Biochemist: A lone tryptophan sits among arginines at this site on our target, a bacterial S-adenosylmethionine tRNA ribosyltransferase.

The target reads: MKIDDSMITRAIFALLSQRANDDSICPSDVARVLSADEALWRALMPDIRRVAACLAEADVLRITQGELTLPPNAIGSGPIRLRRGRLMR

The starting minibinder, 88 residues long, reads: MSARRRRLIKAVKDVVIEIQFESPDDEKALPLGFKEMIIRLRDRGFPRITLAEAAEVADDDGVISSLSPRERRFNRKLIRVMRAKLAQ

The two are predicted to dock like this:
Amino acid sequence: MKIDDSMITRAIFALLSQRANDDSICPSDVARVLSADEALWRALMPDIRRVAACLAEADVLRITQGELTLPPNAIGSGPIRLRRGRLMR
Amino acid sequence: MSARRRRLIKAVKDVVIEIQFESPDDEKALPLGFKEMIIRLRDRGFPRITLAEAAEVADDDGVISSLSPRERRFNRKLIRVMRAKLAQ
């Protein structure tokens, strides 16, 4: 089965909907929901970061690193957190 | 070895792998990396994990033997930062 951007998006929304509005998830939480196989969820990580950046561009997600909200076009190295954006219901 | 320790070794290994993968430029990621490790371990069934225990388990052969050479280098740097913080 091939995991696409729509499946990634639905997984992000499902995980965040289970949390308080100010809580966050990490990209590996998303990957692990989509696949139990380590090699497969590792392979998904670039796609998840790309999809999250697209959603952040639309203000549906907010991407943070420590205390900083990152611009969607400048997500650099290091662990990030994915949070509800302004336009996410 | 206890069941809890077995679970913790697996969790620490997984988290080291995850954070290393997210951090291709290790130098910038190290201060955030150990903090994120603690957050993820707490989320995965170790709510009272301490920095000392995380550093100790990261240095366990059960974790190290499961890591690739690049992951081992990153893990050693994480341990160094965690131990430096404990010494403060």

Structural biologist: Every structure and binding effect here is computed, and however believable, none is measured. Each round compares a variant with the parent, the best design so far.

Biochemist: The first round makes the binder swaps I17V+E22L. Where do they sit?

Structural biologist: In helix 1. I17 grazes target E38 and R42, while E22 rests against target M45 and forms a backbone hydrogen bond with G78. The variant ranks lower, and its placement is uncertain. Either swap could be responsible, and neither is kept.

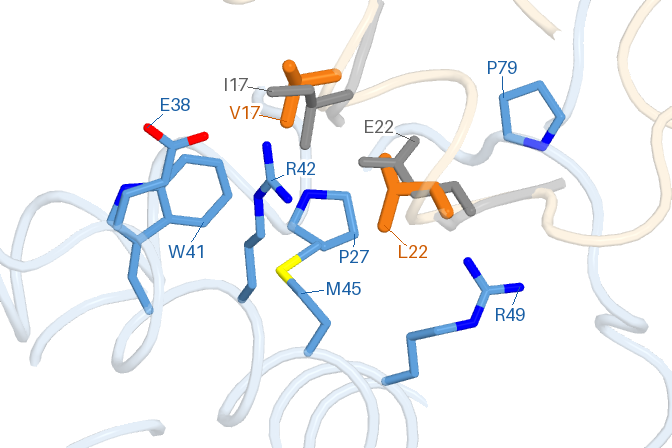
I17V+E22L is shown with old side chains in gray, new ones in orange and target residues, including W41, R42 and M45, in blue. These views use one predicted model apiece and draw its polar contacts as dashes; the text follows the consensus of the predictions, so the two can differ.

Biochemist: What about D14H+E36L?

Structural biologist: D14, in helix 1, lies near the like charge of target E38. E36, in helix 2, touches target P79 and forms a salt bridge with R81. Predicted affinity is lower, with no reliable bound arrangement. Losing the bridge may outweigh any relief from repulsion.

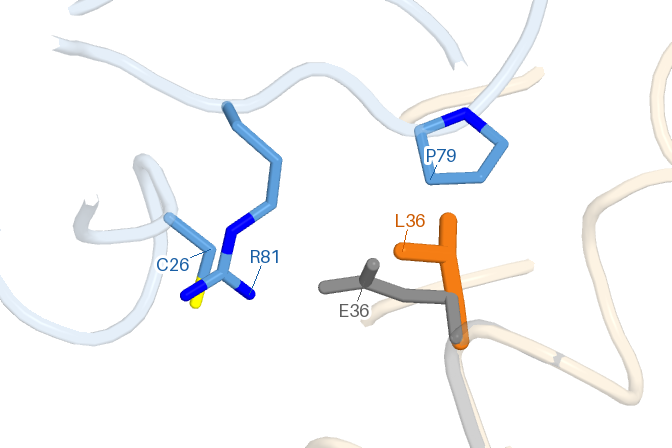
E36L is laid onto the earlier design's pose, beside target P79 and R81.

Biochemist: And E18K+F21Y?

Structural biologist: Both are in helix 1. E18 hydrogen-bonds to target S28, lies against W41 and pairs with R32, while F21 contacts target M45 and P46. This is a poorer predicted binder, without a settled position. Lysine would probably repel R32, though the tyrosine may also contribute.

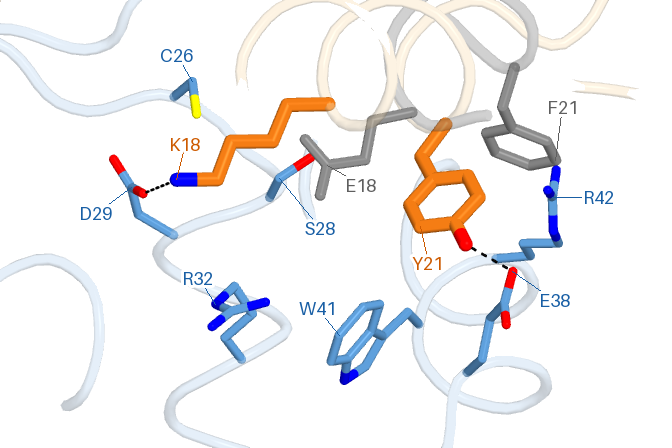
E18K+F21Y appears with target S28, R32 and W41.

Biochemist: What does E22M do alone?

Structural biologist: It replaces the glutamate beside target M45 and G78, and is predicted to bind worse. No dependable contacts emerge, but a hydrophobic chain seems no substitute for an acid facing this arginine-rich surface.

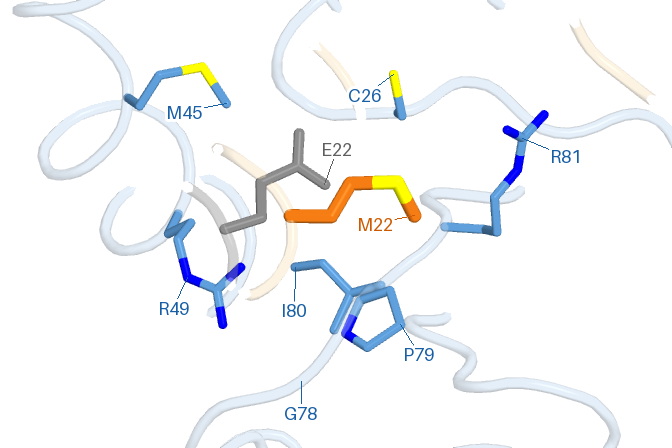
E22M is drawn with target M45, R49 and G78.

Biochemist: How does L32Y fare?

Structural biologist: L32, in helix 2, leans on target loop residues Q65 and P79. The variant ranks higher and becomes the parent. Y32 lies against target Q65 and G66, and binder D26 gains a hydrogen bond to target S77. The flat ring plausibly suits the backbone that a glycine leaves exposed.

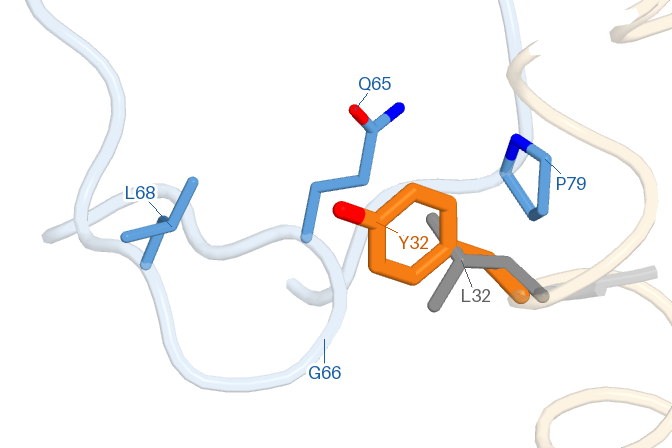
L32Y is seen with target Q65, G66 and P79.

Biochemist: On that parent, what about E18Q+S23Y?

Structural biologist: E18 engages target S28, R32 and W41, whereas S23, in the loop after helix 1, only skims target G78 and P79. Predicted affinity is far lower, and the binder cannot be placed reliably. Glutamine lacks the charge to pair with R32, but the bulky tyrosine could be costly too.

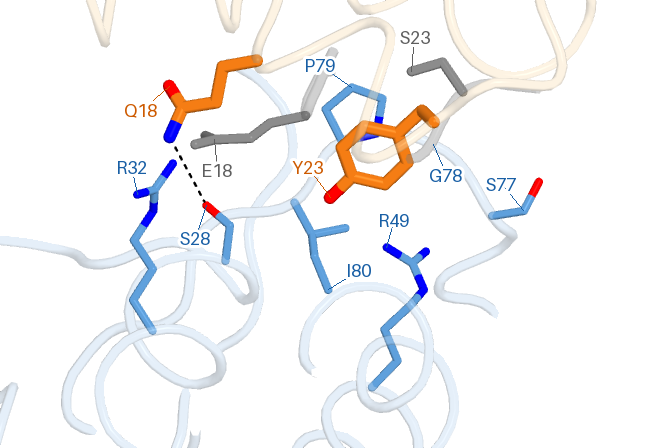
E18Q+S23Y appears with target S28, R32, G78 and P79.

Biochemist: And E71D, over in helix 5?

Structural biologist: E71 forms a salt bridge with target R42. The swap gives a poorer predicted binder. D71 holds no lasting contact, presumably because it is too short. Binder R40 also loses its hydrogen bond to target S28, and binder R44 its bridge to target D29.

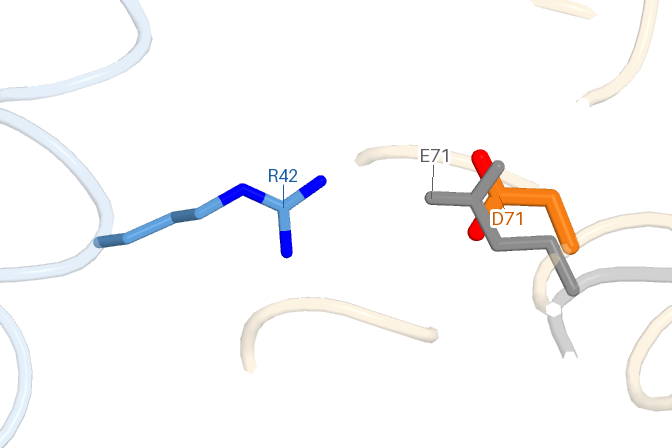
E71D is shown with target R42.

Biochemist: What happens with E18Y?

Structural biologist: It removes the glutamate that meets target S28, R32 and W41, and ranks far lower, with no trustworthy placement. Taken with the lysine and glutamine variants, this single swap suggests that the position needs a carboxylate to serve both the serine and the arginine.

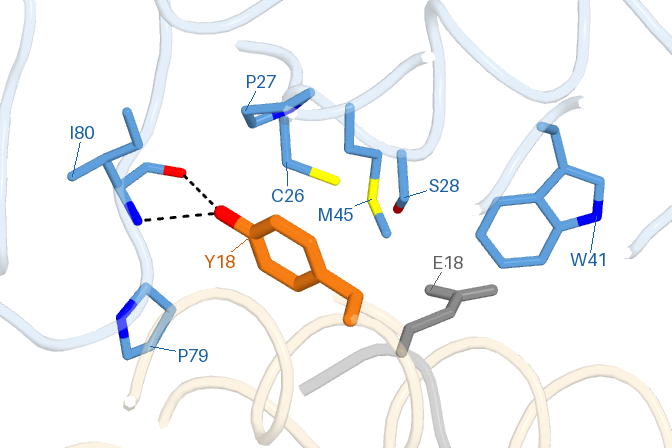
E18Y is drawn with target S28, W41 and M45.

Biochemist: How about E36K+D43A?

Structural biologist: These helix 2 acids pair with target arginines, E36 with R81 and D43 with R19. The variant is predicted to bind far worse, and its position is unresolved. Removing both bridges and bringing a lysine toward R81 is the likely cause, though the two effects cannot be separated.

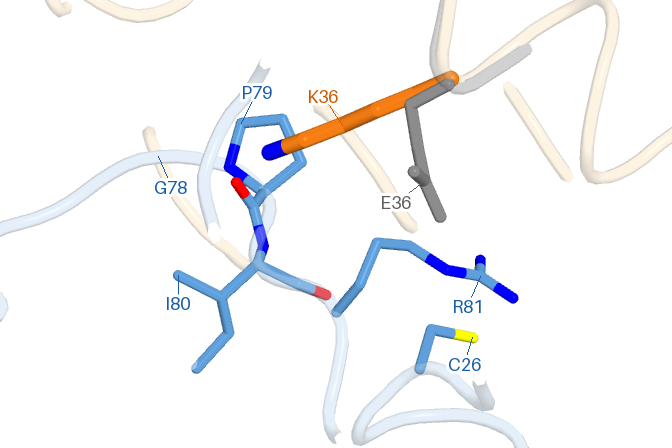
E36K is laid onto the earlier design's pose, near target P79 and R81.

Biochemist: What does S23A do by itself?

Structural biologist: That loop serine makes only glancing contact with target G78 and P79. The variant is a far poorer predicted binder, with no clear bound arrangement. The contacts don't explain this; perhaps the serine helps shape the binder's loop.

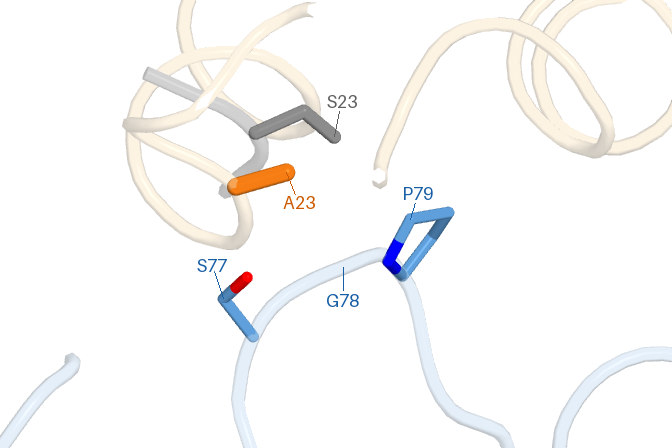
S23A appears with target S77, G78 and P79.

Biochemist: And E22D?

Structural biologist: E22 lies along target M45, its backbone bonded to G78. Predicted affinity is much lower, and the new contacts are uncertain. Aspartate keeps the charge, so alongside the leucine and methionine variants this suggests that both reach and charge matter.

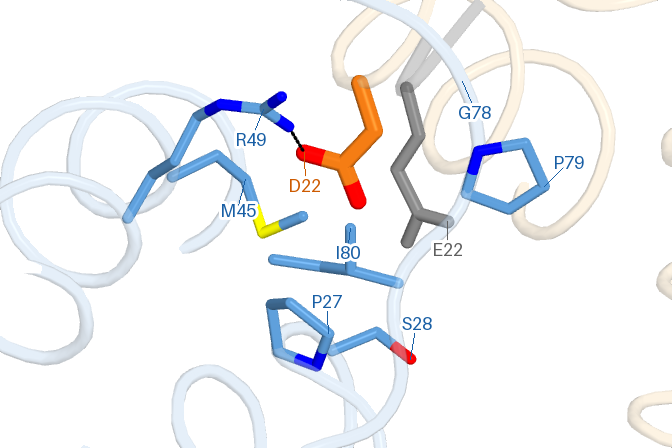
E22D is shown with target M45, R49 and G78.

Biochemist: What about R40L?

Structural biologist: R40, in helix 2, touches target C26 and hydrogen-bonds to S28, close to the like charge of R81. The variant ranks lower. L40 still touches C26, and binder E22 gains packing and a salt bridge with target R49. That apparently does not make up for the lost hydrogen bond.

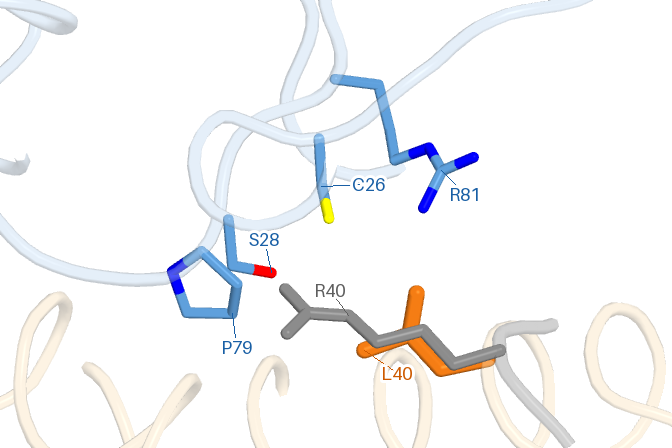
R40L is drawn with target C26, S28 and R81.

Biochemist: How does K13R+F21L compare?

Structural biologist: In this parent's helix 1, K13 has no persistent partner, and F21 rests on target R42 and M45. The pair is predicted to bind far better and is carried forward. R13 forms a salt bridge with target E38, despite nearby R42, and L21 sits against R42.

Binder I17 now meets target W41, and binder I19 meets target P79, although binder D14 nears target E38 and binder D26 loses its bond to target S77. The helix may seat more snugly with a smaller side chain and a new bridge, but neither swap can be credited alone.

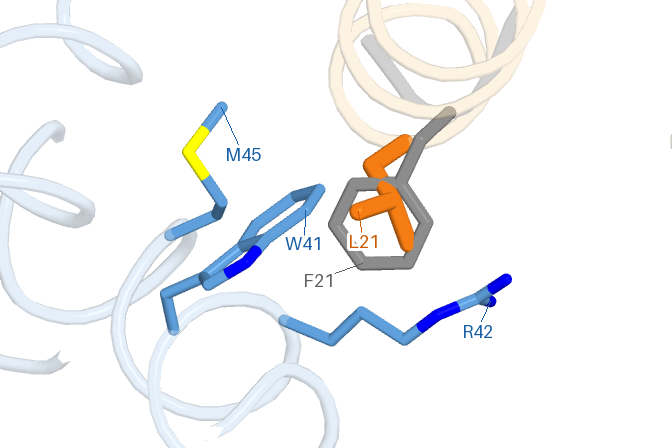
F21L is seen with target W41, R42 and M45.

Biochemist: What about G33A?

Structural biologist: G33, in helix 2, just brushes target P79. Predicted affinity is higher, making this the parent. A33 touches P79 just as lightly, and binder K28 loses contact with target S77, so the interface offers no explanation. Alanine may simply steady the helix.

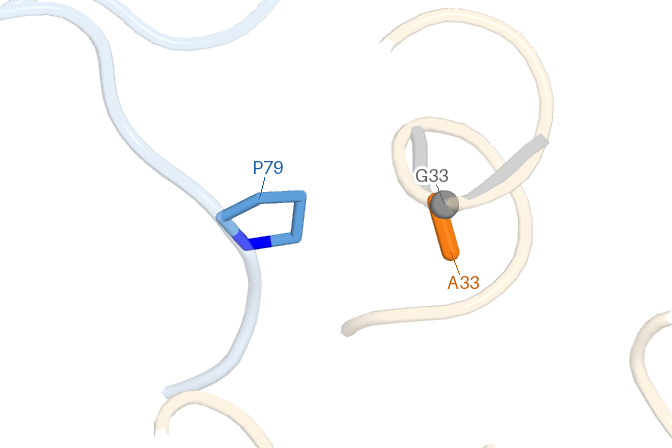
G33A is shown with target P79.

Biochemist: And A29E, in the same helix?

Structural biologist: A29 lightly touches target S77, G78 and P79. The variant is predicted to bind worse. E29 presses against S77 and G78 and hydrogen-bonds to S77, but binder D25 loses its backbone hydrogen bond to that serine. The larger side chain may displace a more useful contact.

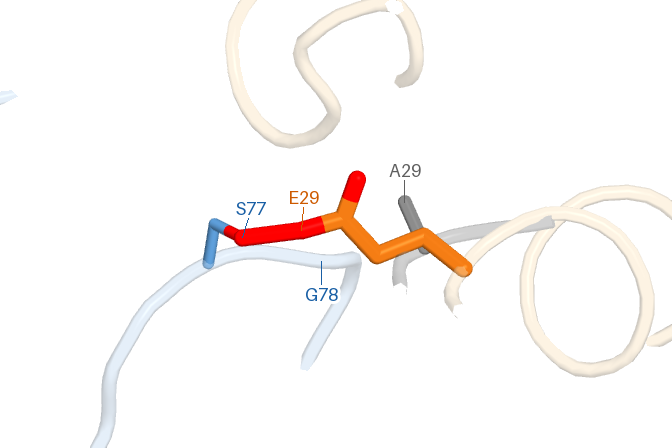
A29E appears with target S77 and G78.

Biochemist: What does P24T do?

Structural biologist: P24, in the binder's loop, rests against target S77. The ranking is essentially unchanged, so the parent stays. T24 makes a backbone hydrogen bond to S77, possibly an even trade for the proline's packing.

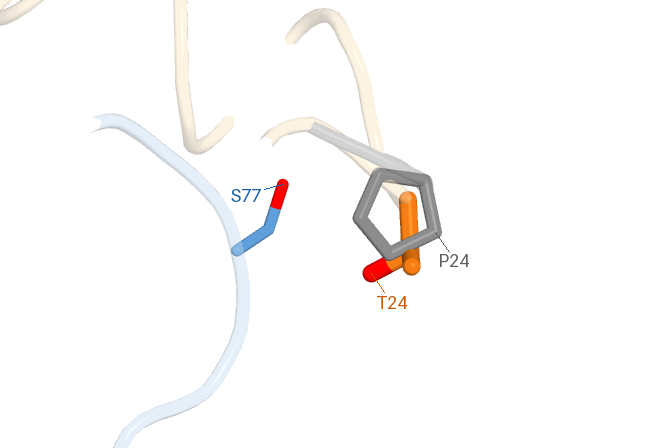
P24T is drawn with target S77.

Biochemist: And E36V?

Structural biologist: E36 lies on target P79 and pairs with R81. The variant ranks far lower. V36 keeps the packing without the bridge. Binder D43 picks up R81, but binder E22 loses packing with target P27 and R49, as does binder P24 with target S77. Together with the leucine and lysine variants, this points to a need for negative charge here.

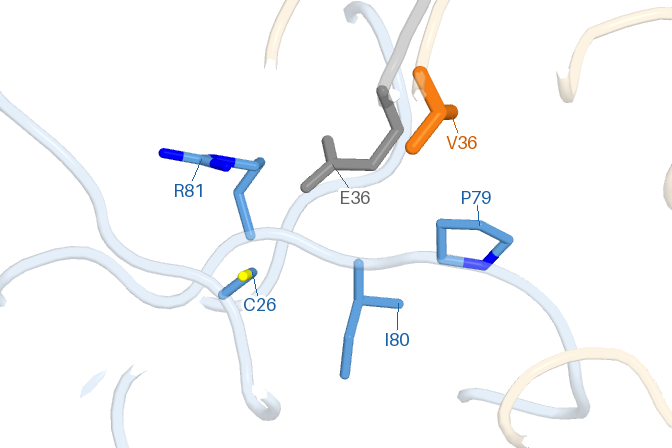
E36V is shown with target P79 and R81.

Biochemist: Which design is best overall?

Structural biologist: The one carrying K13R+F21L+L32Y+G33A. It is a far better predicted binder than the start, and its interface is modelled with confidence.

Its sequence is: MSARRRRLIKAVRDVVIEIQLESPDDEKALPYAFKEMIIRLRDRGFPRITLAEAAEVADDDGVISSLSPRERRFNRKLIRVMRAKLAQ

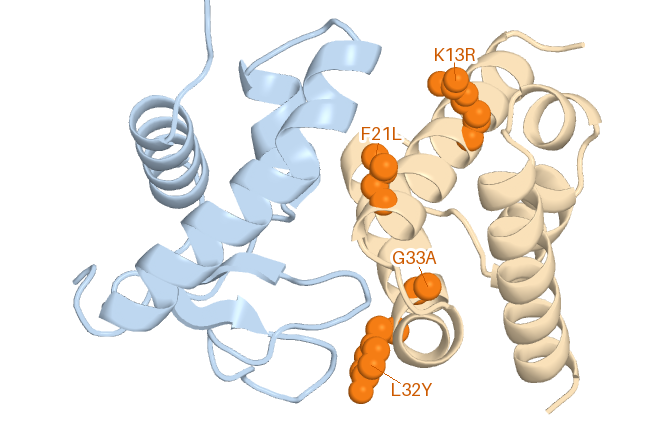
The whole final complex shows the target in pale blue, the binder in pale orange and side chains that differ from the start as orange spheres.

Biochemist: So what does this target want from a binder?

Structural biologist: The predictions favor glutamates that reach its arginines: binder E18, E22, E36 and E71, facing target R32, R49, R81 and R42 respectively. They also favor hydrogen bonds to target S28 from binder E18 and R40, a tyrosine at binder position 32 against target Q65 and G66, and alanine at 33. Binder R13 and L21 are favored as a pair, with binder I17 and I19 supplying hydrophobic contact to target W41 and P79.

They argue against neutralizing or reversing the acids at binder positions 18, 22 and 36, shortening those at 22 and 71, putting glutamate at 29, or replacing S23, however slight its contact looks.